The target is the DapH/DapD/GlmU-related protein from Tetragenococcus halophilus.

Target sequence: MELTELLSRFAEDQVIYPNTEVHHAMTKVSNEARRLSMKLNTGVYTDEQIKEQVSQITGQNLDDGFSLFLPFTSDFGKNTKIGKNVFINSGCRFQDQGGITIGNQCLLGHNVVLATINHDYHPEKRGIMHLRPIVLKEKTWIGSNSTILPGVTVGENSVVAAGSVVTKDVPANTIVGGNPAKFLSNLADKIEE

Starting minibinder sequence: MMTMPEDFLDYYKDYPKEEIIEITLRQIKLYEELAKMDGLLKKSYLRAAEKFKEVLEIVKAMN

The two are predicted to dock like this:
Amino acid sequence: MELTELLSRFAEDQVIYPNTEVHHAMTKVSNEARRLSMKLNTGVYTDEQIKEQVSQITGQNLDDGFSLFLPFTSDFGKNTKIGKNVFINSGCRFQDQGGITIGNQCLLGHNVVLATINHDYHPEKRGIMHLRPIVLKEKTWIGSNSTILPGVTVGENSVVAAGSVVTKDVPANTIVGGNPAKFLSNLADKIEE
Amino acid sequence: MMTMPEDFLDYYKDYPKEEIIEITLRQIKLYEELAKMDGLLKKSYLRAAEKFKEVLEIVKAMN
């Protein structure tokens, strides 16, 4: 199965059943992403070499303003899109089968988890995967040790405080925090002087 | 084995109707935005948005 067809099925069907052609095709891409991530995380590289390897993992040419500190993992690689001038701090983990889009000038703190898969709640159906994409709009700041759950959009300029679990969309120009994350303030209230 | 819309409705079957509507509306907006960002998957994202519009109509008709 070609990658474009696989990605189309992820977007349109939004569910993966065990022991299917789609599941096997996903697993092949995921195995390659894990192998590349292991190579990345066990070597010593220049910033340009890190960017080249992340470009290989994601299948895109990352811009000169991209910066990432290791370690980094992607569970699929080929369904992540990263905008210009993005910074990703060490320890970030992308479960990106469901799709991750990171807008320009986003800043991700240490140990940020972006999760795009929920397993079925029924114990006998736990092998079924439900895919929902994540979008980080431009100029968002995701605080260290935060988890963004499947299907969440973080609106532009917004801040997710450190240690948060974001279960619902975050409006633009807001600050949220906690587990589950709640509104803390409008961004304007913090930047007025 | 189910696909959209059936899979979505089954997954959320125990949620309050109002929450299902809210989640569905957010998905429509999300996929329409993704279609504007990605030319390669634009058609797939628009088809996903249409499936969620079908879900919305089904949920609105529920008691």

Nothing here is measured: all structures and effects on binding are model predictions.

The L30M variant's predicted affinity stays about level with the running best, here the starting design. In the binder's second helix, L30 rests against target P133 and V135. Methionine keeps both contacts and reaches target G151, while binder M1 picks up target T20. Either nonpolar side chain appears to suit position 30, and leucine is retained.

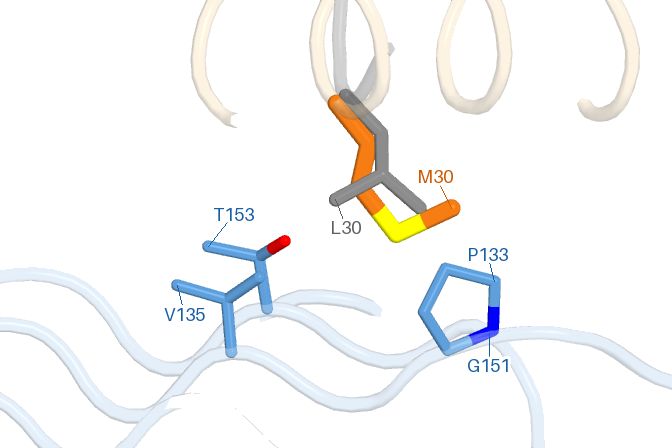
L30M near target P133, V135, G151 and T153, with the old side chain in gray, the new one in orange and target residues in blue. In every panel, a dashed line is a polar contact in that particular model; a bond that most other predictions lack is treated as absent in the text.

The model indicates that Y12R, L30Y and Y45A together greatly weaken the interface. Beforehand, binder Y12 only grazes target R132, L30 lies against P133 and V135, and Y45 covers A11. The variant cannot be placed reliably on the target. Charge repulsion near R132, crowding at position 30 and lost packing on A11 are all possible causes, and none of the mutations is kept.

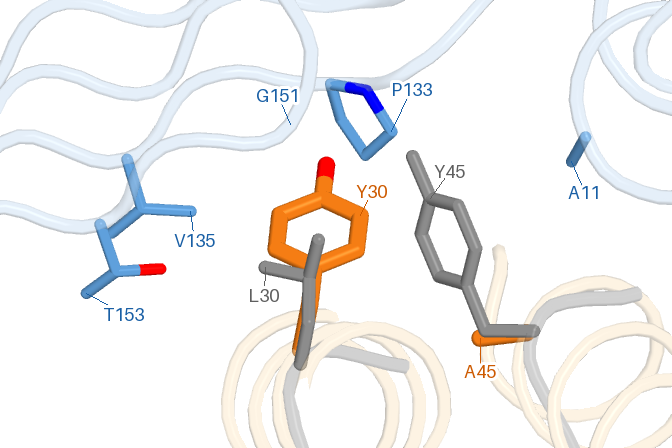
L30Y and Y45A overlaid on the earlier design's pose, with target A11, P133, V135, G151 and T153.

Within the binder, the Y31S and F52Y pair increases predicted affinity. Y31, in the second helix, originally hydrogen-bonds to target Q14 and packs against Q14 and P133; serine leaves only a marginal contact with Q14. In the third helix, Y52 preserves the packing of F52 on Q14 and adds a hydrogen bond. Binder K51 also gains a salt bridge to target E12, although S44 and K51 lose hydrogen bonds to that residue. Q14 may be better served from position 52, but the two mutations are not tested separately. Both enter the running best.

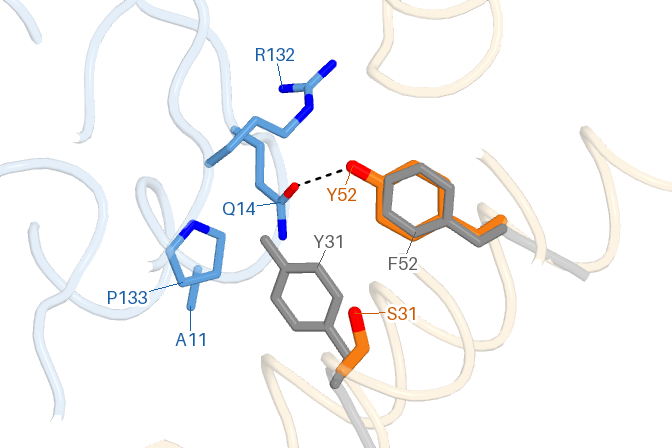
Y31S and F52Y with target A11, Q14, R132 and P133.

For S44P with R47Y, the prediction is a large loss in affinity. Both sites lie in the binder's third helix. Proline touches target S8 and E12 but lacks the serine's hydrogen bond to S8, and it may distort the helix. Y47 still contacts E12 but cannot replace the arginine's salt bridge, and binder K51 loses its bridges to target E12 and D13. Losing these charge pairs plausibly contributes, and the variant is discarded.

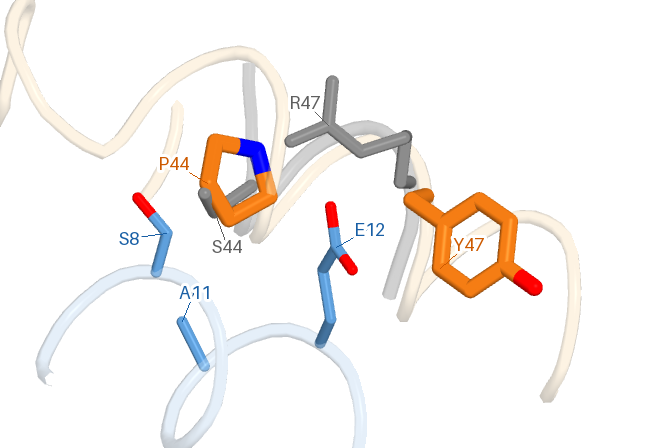
S44P and R47Y with target S8, A11 and E12.

Versus the running best, E33R is predicted to bind far worse. E33, in the binder's second helix, forms a salt bridge with target K137, and with arginine there the model finds no dependable binding arrangement. The likely reason is that an attractive charge pair becomes a repulsive one. Glutamate stays.

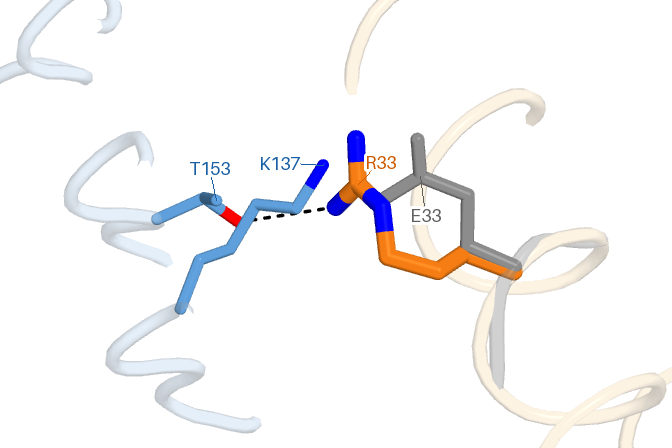
E33R with target K137 and T153.

The L30S variant's computed affinity falls below the running best. Binder L30 packs against target P133, whereas serine only brushes P133 and T153, and binder M37 loses its contact with target T101. Since methionine is tolerated here, serine is probably too small and polar to cover this patch. The mutation is dropped.

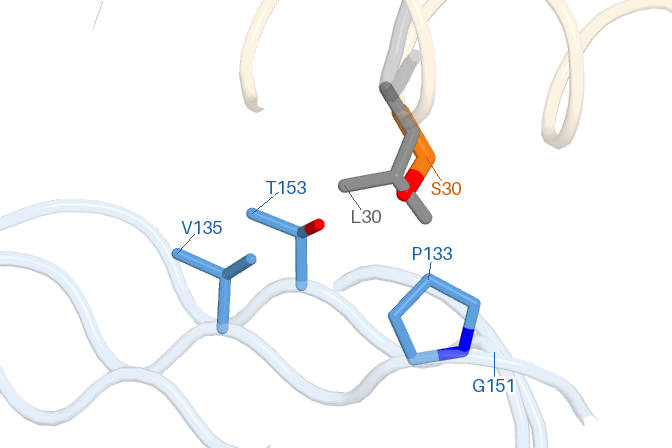
L30S with target P133, V135, G151 and T153.

According to the model, S44Q severely weakens the interface. Glutamine preserves the serine's hydrogen bond and packing with target S8 and also reaches E12. Elsewhere, binder Y15 gains a hydrogen bond and packing with target Y121, while binder M4 and K51 lose packing on target D13 and E12, respectively. These exchanges do not clearly explain so large a loss, though the longer side chain may fit poorly against the target helix. S44 is retained.

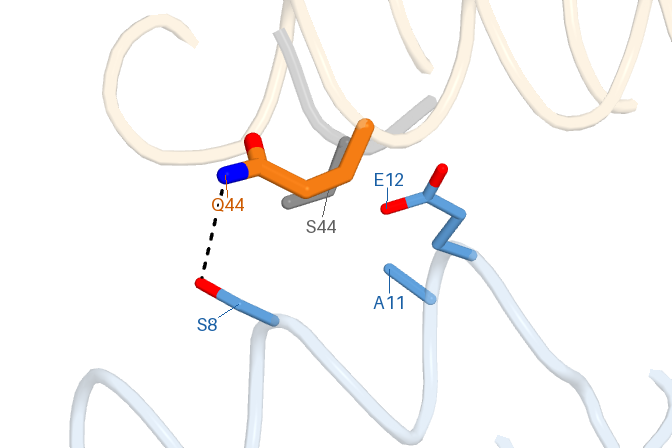
S44Q with target S8, A11 and E12.

Introducing Y11D, L34F and M37H into the binder sharply decreases its predicted affinity. In the running best, Y11 of the first helix lies against target Y121 and H130, while in the second helix L34 contacts P133 and V135 and M37 contacts T101. No credible complex emerges for the variant. Aspartate removes an aromatic surface and puts a negative charge near target D120, but the two new rings could also be responsible. All three mutations are set aside.

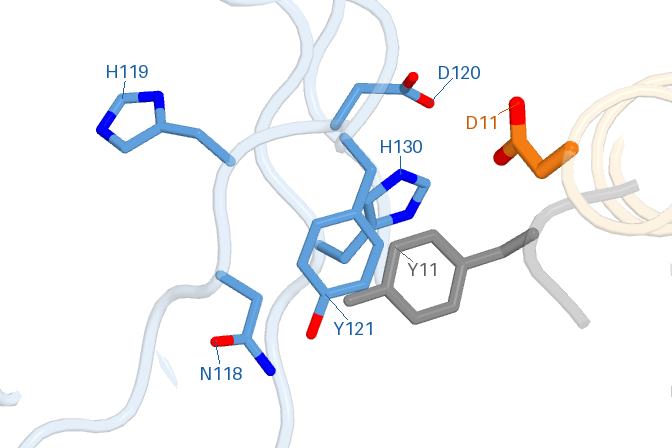
Y11D with target N118, H119, D120, Y121 and H130.

For D7A, the expected result is a gain in affinity. D7, in the binder's first helix, touches target V15 and hydrogen-bonds to H130; alanine keeps only the V15 contact. The lost bond may be worth less than the cost of holding a charged group against a nonpolar side chain, and alanine also favors helix formation. D7A joins the running best.

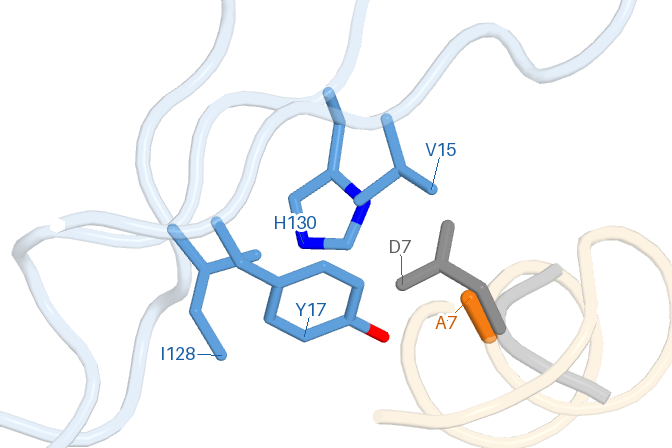
D7A with target V15, Y17, I128 and H130.

Compared with the running best, S44A is predicted to bind about equally well. Alanine gives up the hydrogen bond to target S8 but still packs against it. Alongside S44Q, which keeps that bond and fares much worse, this suggests that small size matters more than hydrogen bonding at binder position 44. With no gain, serine remains.

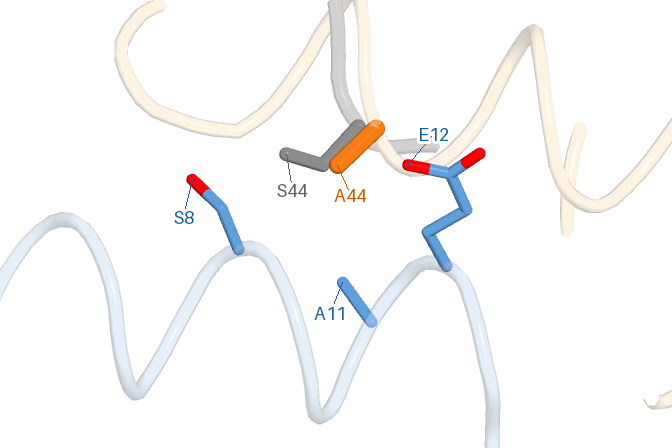
S44A with target S8, A11 and E12.

The predicted affinity of the variant carrying R26N and S44R sinks far below the running best. Binder R26, in the second helix, forms a salt bridge with target D169 that neutral asparagine cannot reproduce, and arginine at position 44 replaces a compact contact with target S8. The variant's placement is too uncertain to assign new contacts. Either the lost charge or the added bulk could account for the result, and neither mutation is adopted.

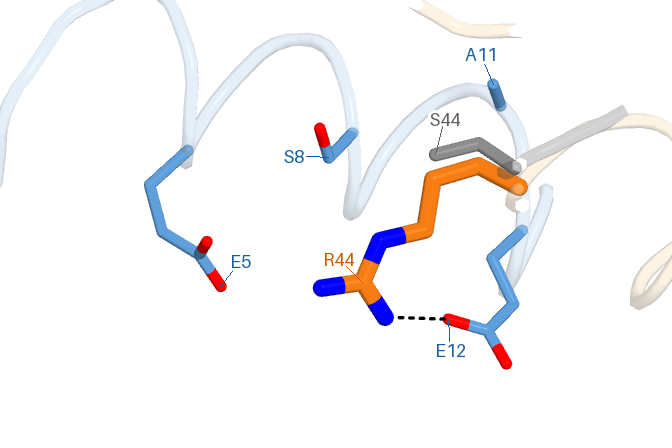
S44R with target E5, S8, A11 and E12.

In the model, D10K, Y11V and L30K together weaken the interface substantially. Binder D10 sits near the like-charged target D120, but lysine merely trades this for a like-charge encounter with target K125. Binder Y11 packs against target D120, Y121 and H130, whereas valine scarcely reaches H130. Binder K30 keeps the P133 contact and adds hydrogen bonds to target T153 and the backbone of P133, G151 and V152. These bonds do not rescue the combination, perhaps because the tyrosine's packing is lost, and it is not carried forward.

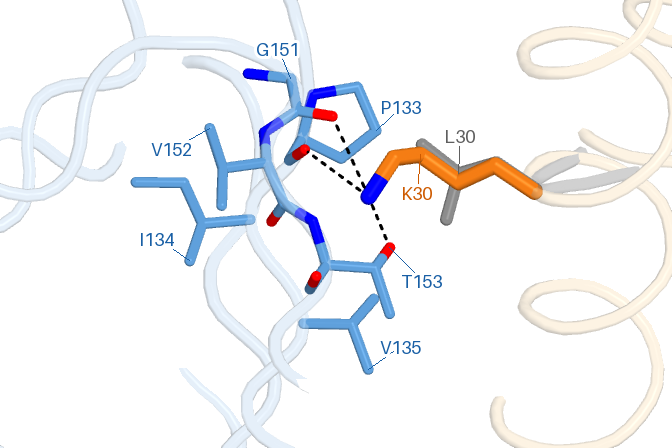
L30K with target P133, I134, V135, G151, V152 and T153.

Within the binder, the combination of M1F, M37T and S44K greatly reduces computed affinity. The original residues contact target Y17, T101 and S8, respectively, and the variant has no well-defined position on the target. The result fits a size limit at position 44, although the rigid ring at position 1 or the shorter side chain at 37 may contribute. The running best is unchanged.

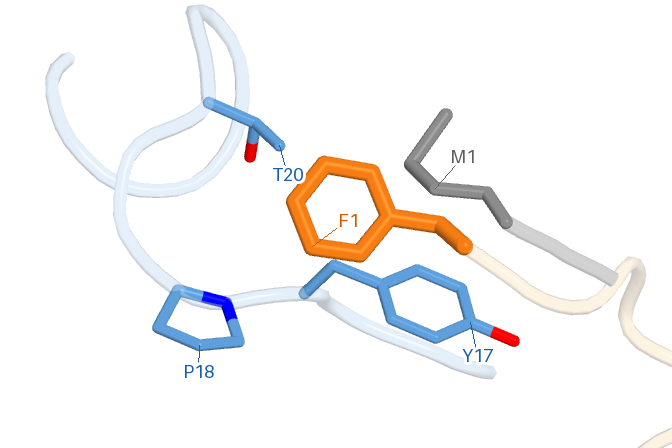
M1F overlaid on the earlier design's pose, with target Y17, P18 and T20.

For M2L, T24A and S44A together, the prediction is no real difference in affinity. Binder position 2 hydrogen-bonds to target Y17 through its backbone, so leucine preserves the interaction. Position 24 has no consistent target contact as either residue, and A44 again packs against target S8 without the hydrogen bond. The set is tolerated but not kept.

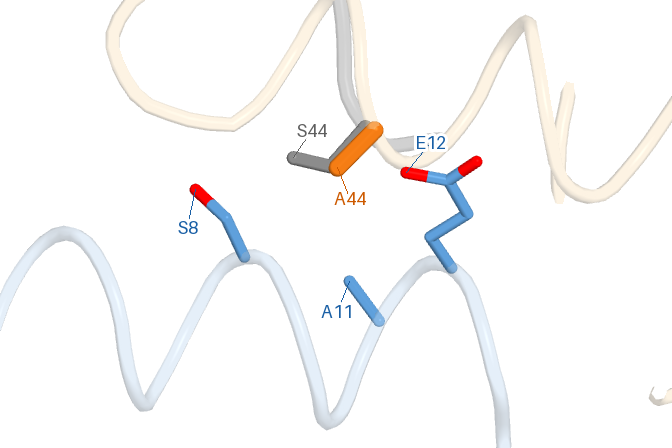
S44A with target S8, A11 and E12.

Versus the running best, the variant with A7I, D38N and M62R is predicted to bind better. Binder I7 retains the alanine's contact with target V15 and extends to H130. In the loop after the second helix, N38 packs against target K81, which D38 only skims at this stage. Position 62 makes no lasting target contact before or after. Fuller packing at positions 7 and 38 is a reasonable explanation, though their contributions cannot be separated. All three mutations are carried forward.

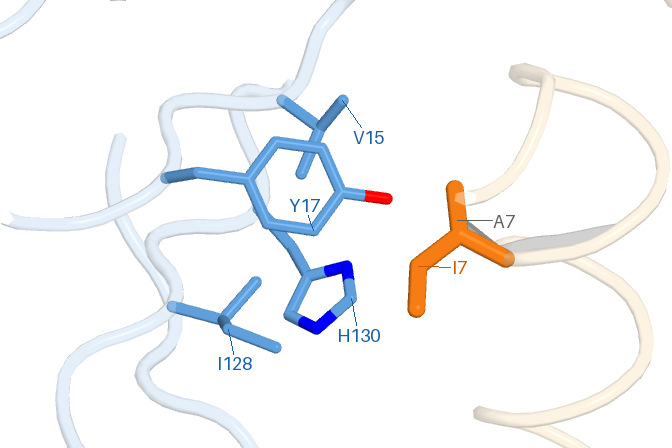
A7I with target V15, Y17, I128 and H130.

The F8W variant's modelled affinity drops below the running best. Both rings pack against target R132 from the binder's first helix. With tryptophan, binder I7 gains target Y17 and M37 gains V135, but I7 loses H130 and M4 loses D13. The larger ring may shift the helix out of its preferred fit, so phenylalanine stays.

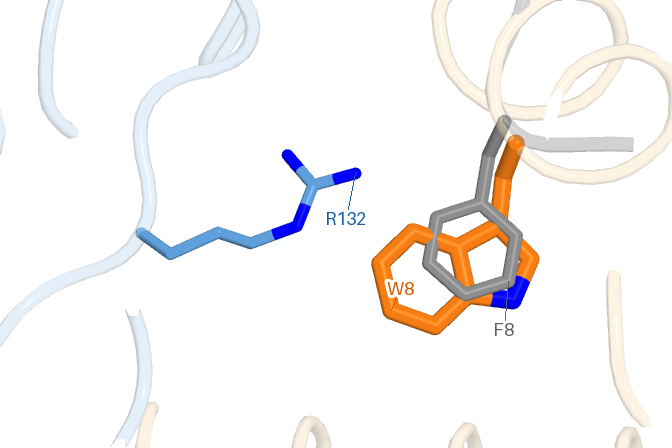
F8W with target R132.

The best design overall carries D7I, Y31S, D38N, F52Y and M62R relative to the start. It is predicted to bind far better than the starting design, and its interface is modelled with confidence.

Final sequence: MMTMPEIFLDYYKDYPKEEIIEITLRQIKLSEELAKMNGLLKKSYLRAAEKYKEVLEIVKARN

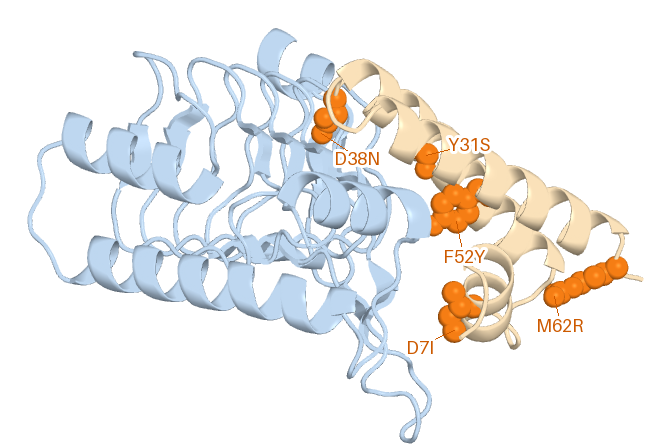
The final complex, with the target in pale blue, the binder in pale orange and the side chains that differ from the start as orange spheres.

Against this target, the predictions favor nonpolar packing supported by matched charges. In the binder's first helix, they favor an uncharged aliphatic residue at position 7 against target V15, and phenylalanine over tryptophan at 8 against R132. In the second helix, they favor leucine or methionine over serine at 30 against P133, and an acidic residue at 33 facing K137. In the third, position 44 does best with serine or alanine beside target S8, and tyrosine at 52, paired with serine at 31, suits Q14.

Binder Y11 against target Y121 and H130, L34 against P133 and V135, M37 against T101, and Y45 against A11 also appear worth preserving, as do the salt bridges from R47 and K51 to the acidic E12 and D13 patch. The evidence for these comes only from contacts and combined mutations. The predictions argue against reversing the charge at 33, enlarging 8 or 44, shrinking 30, and giving up packing merely to add hydrogen bonds.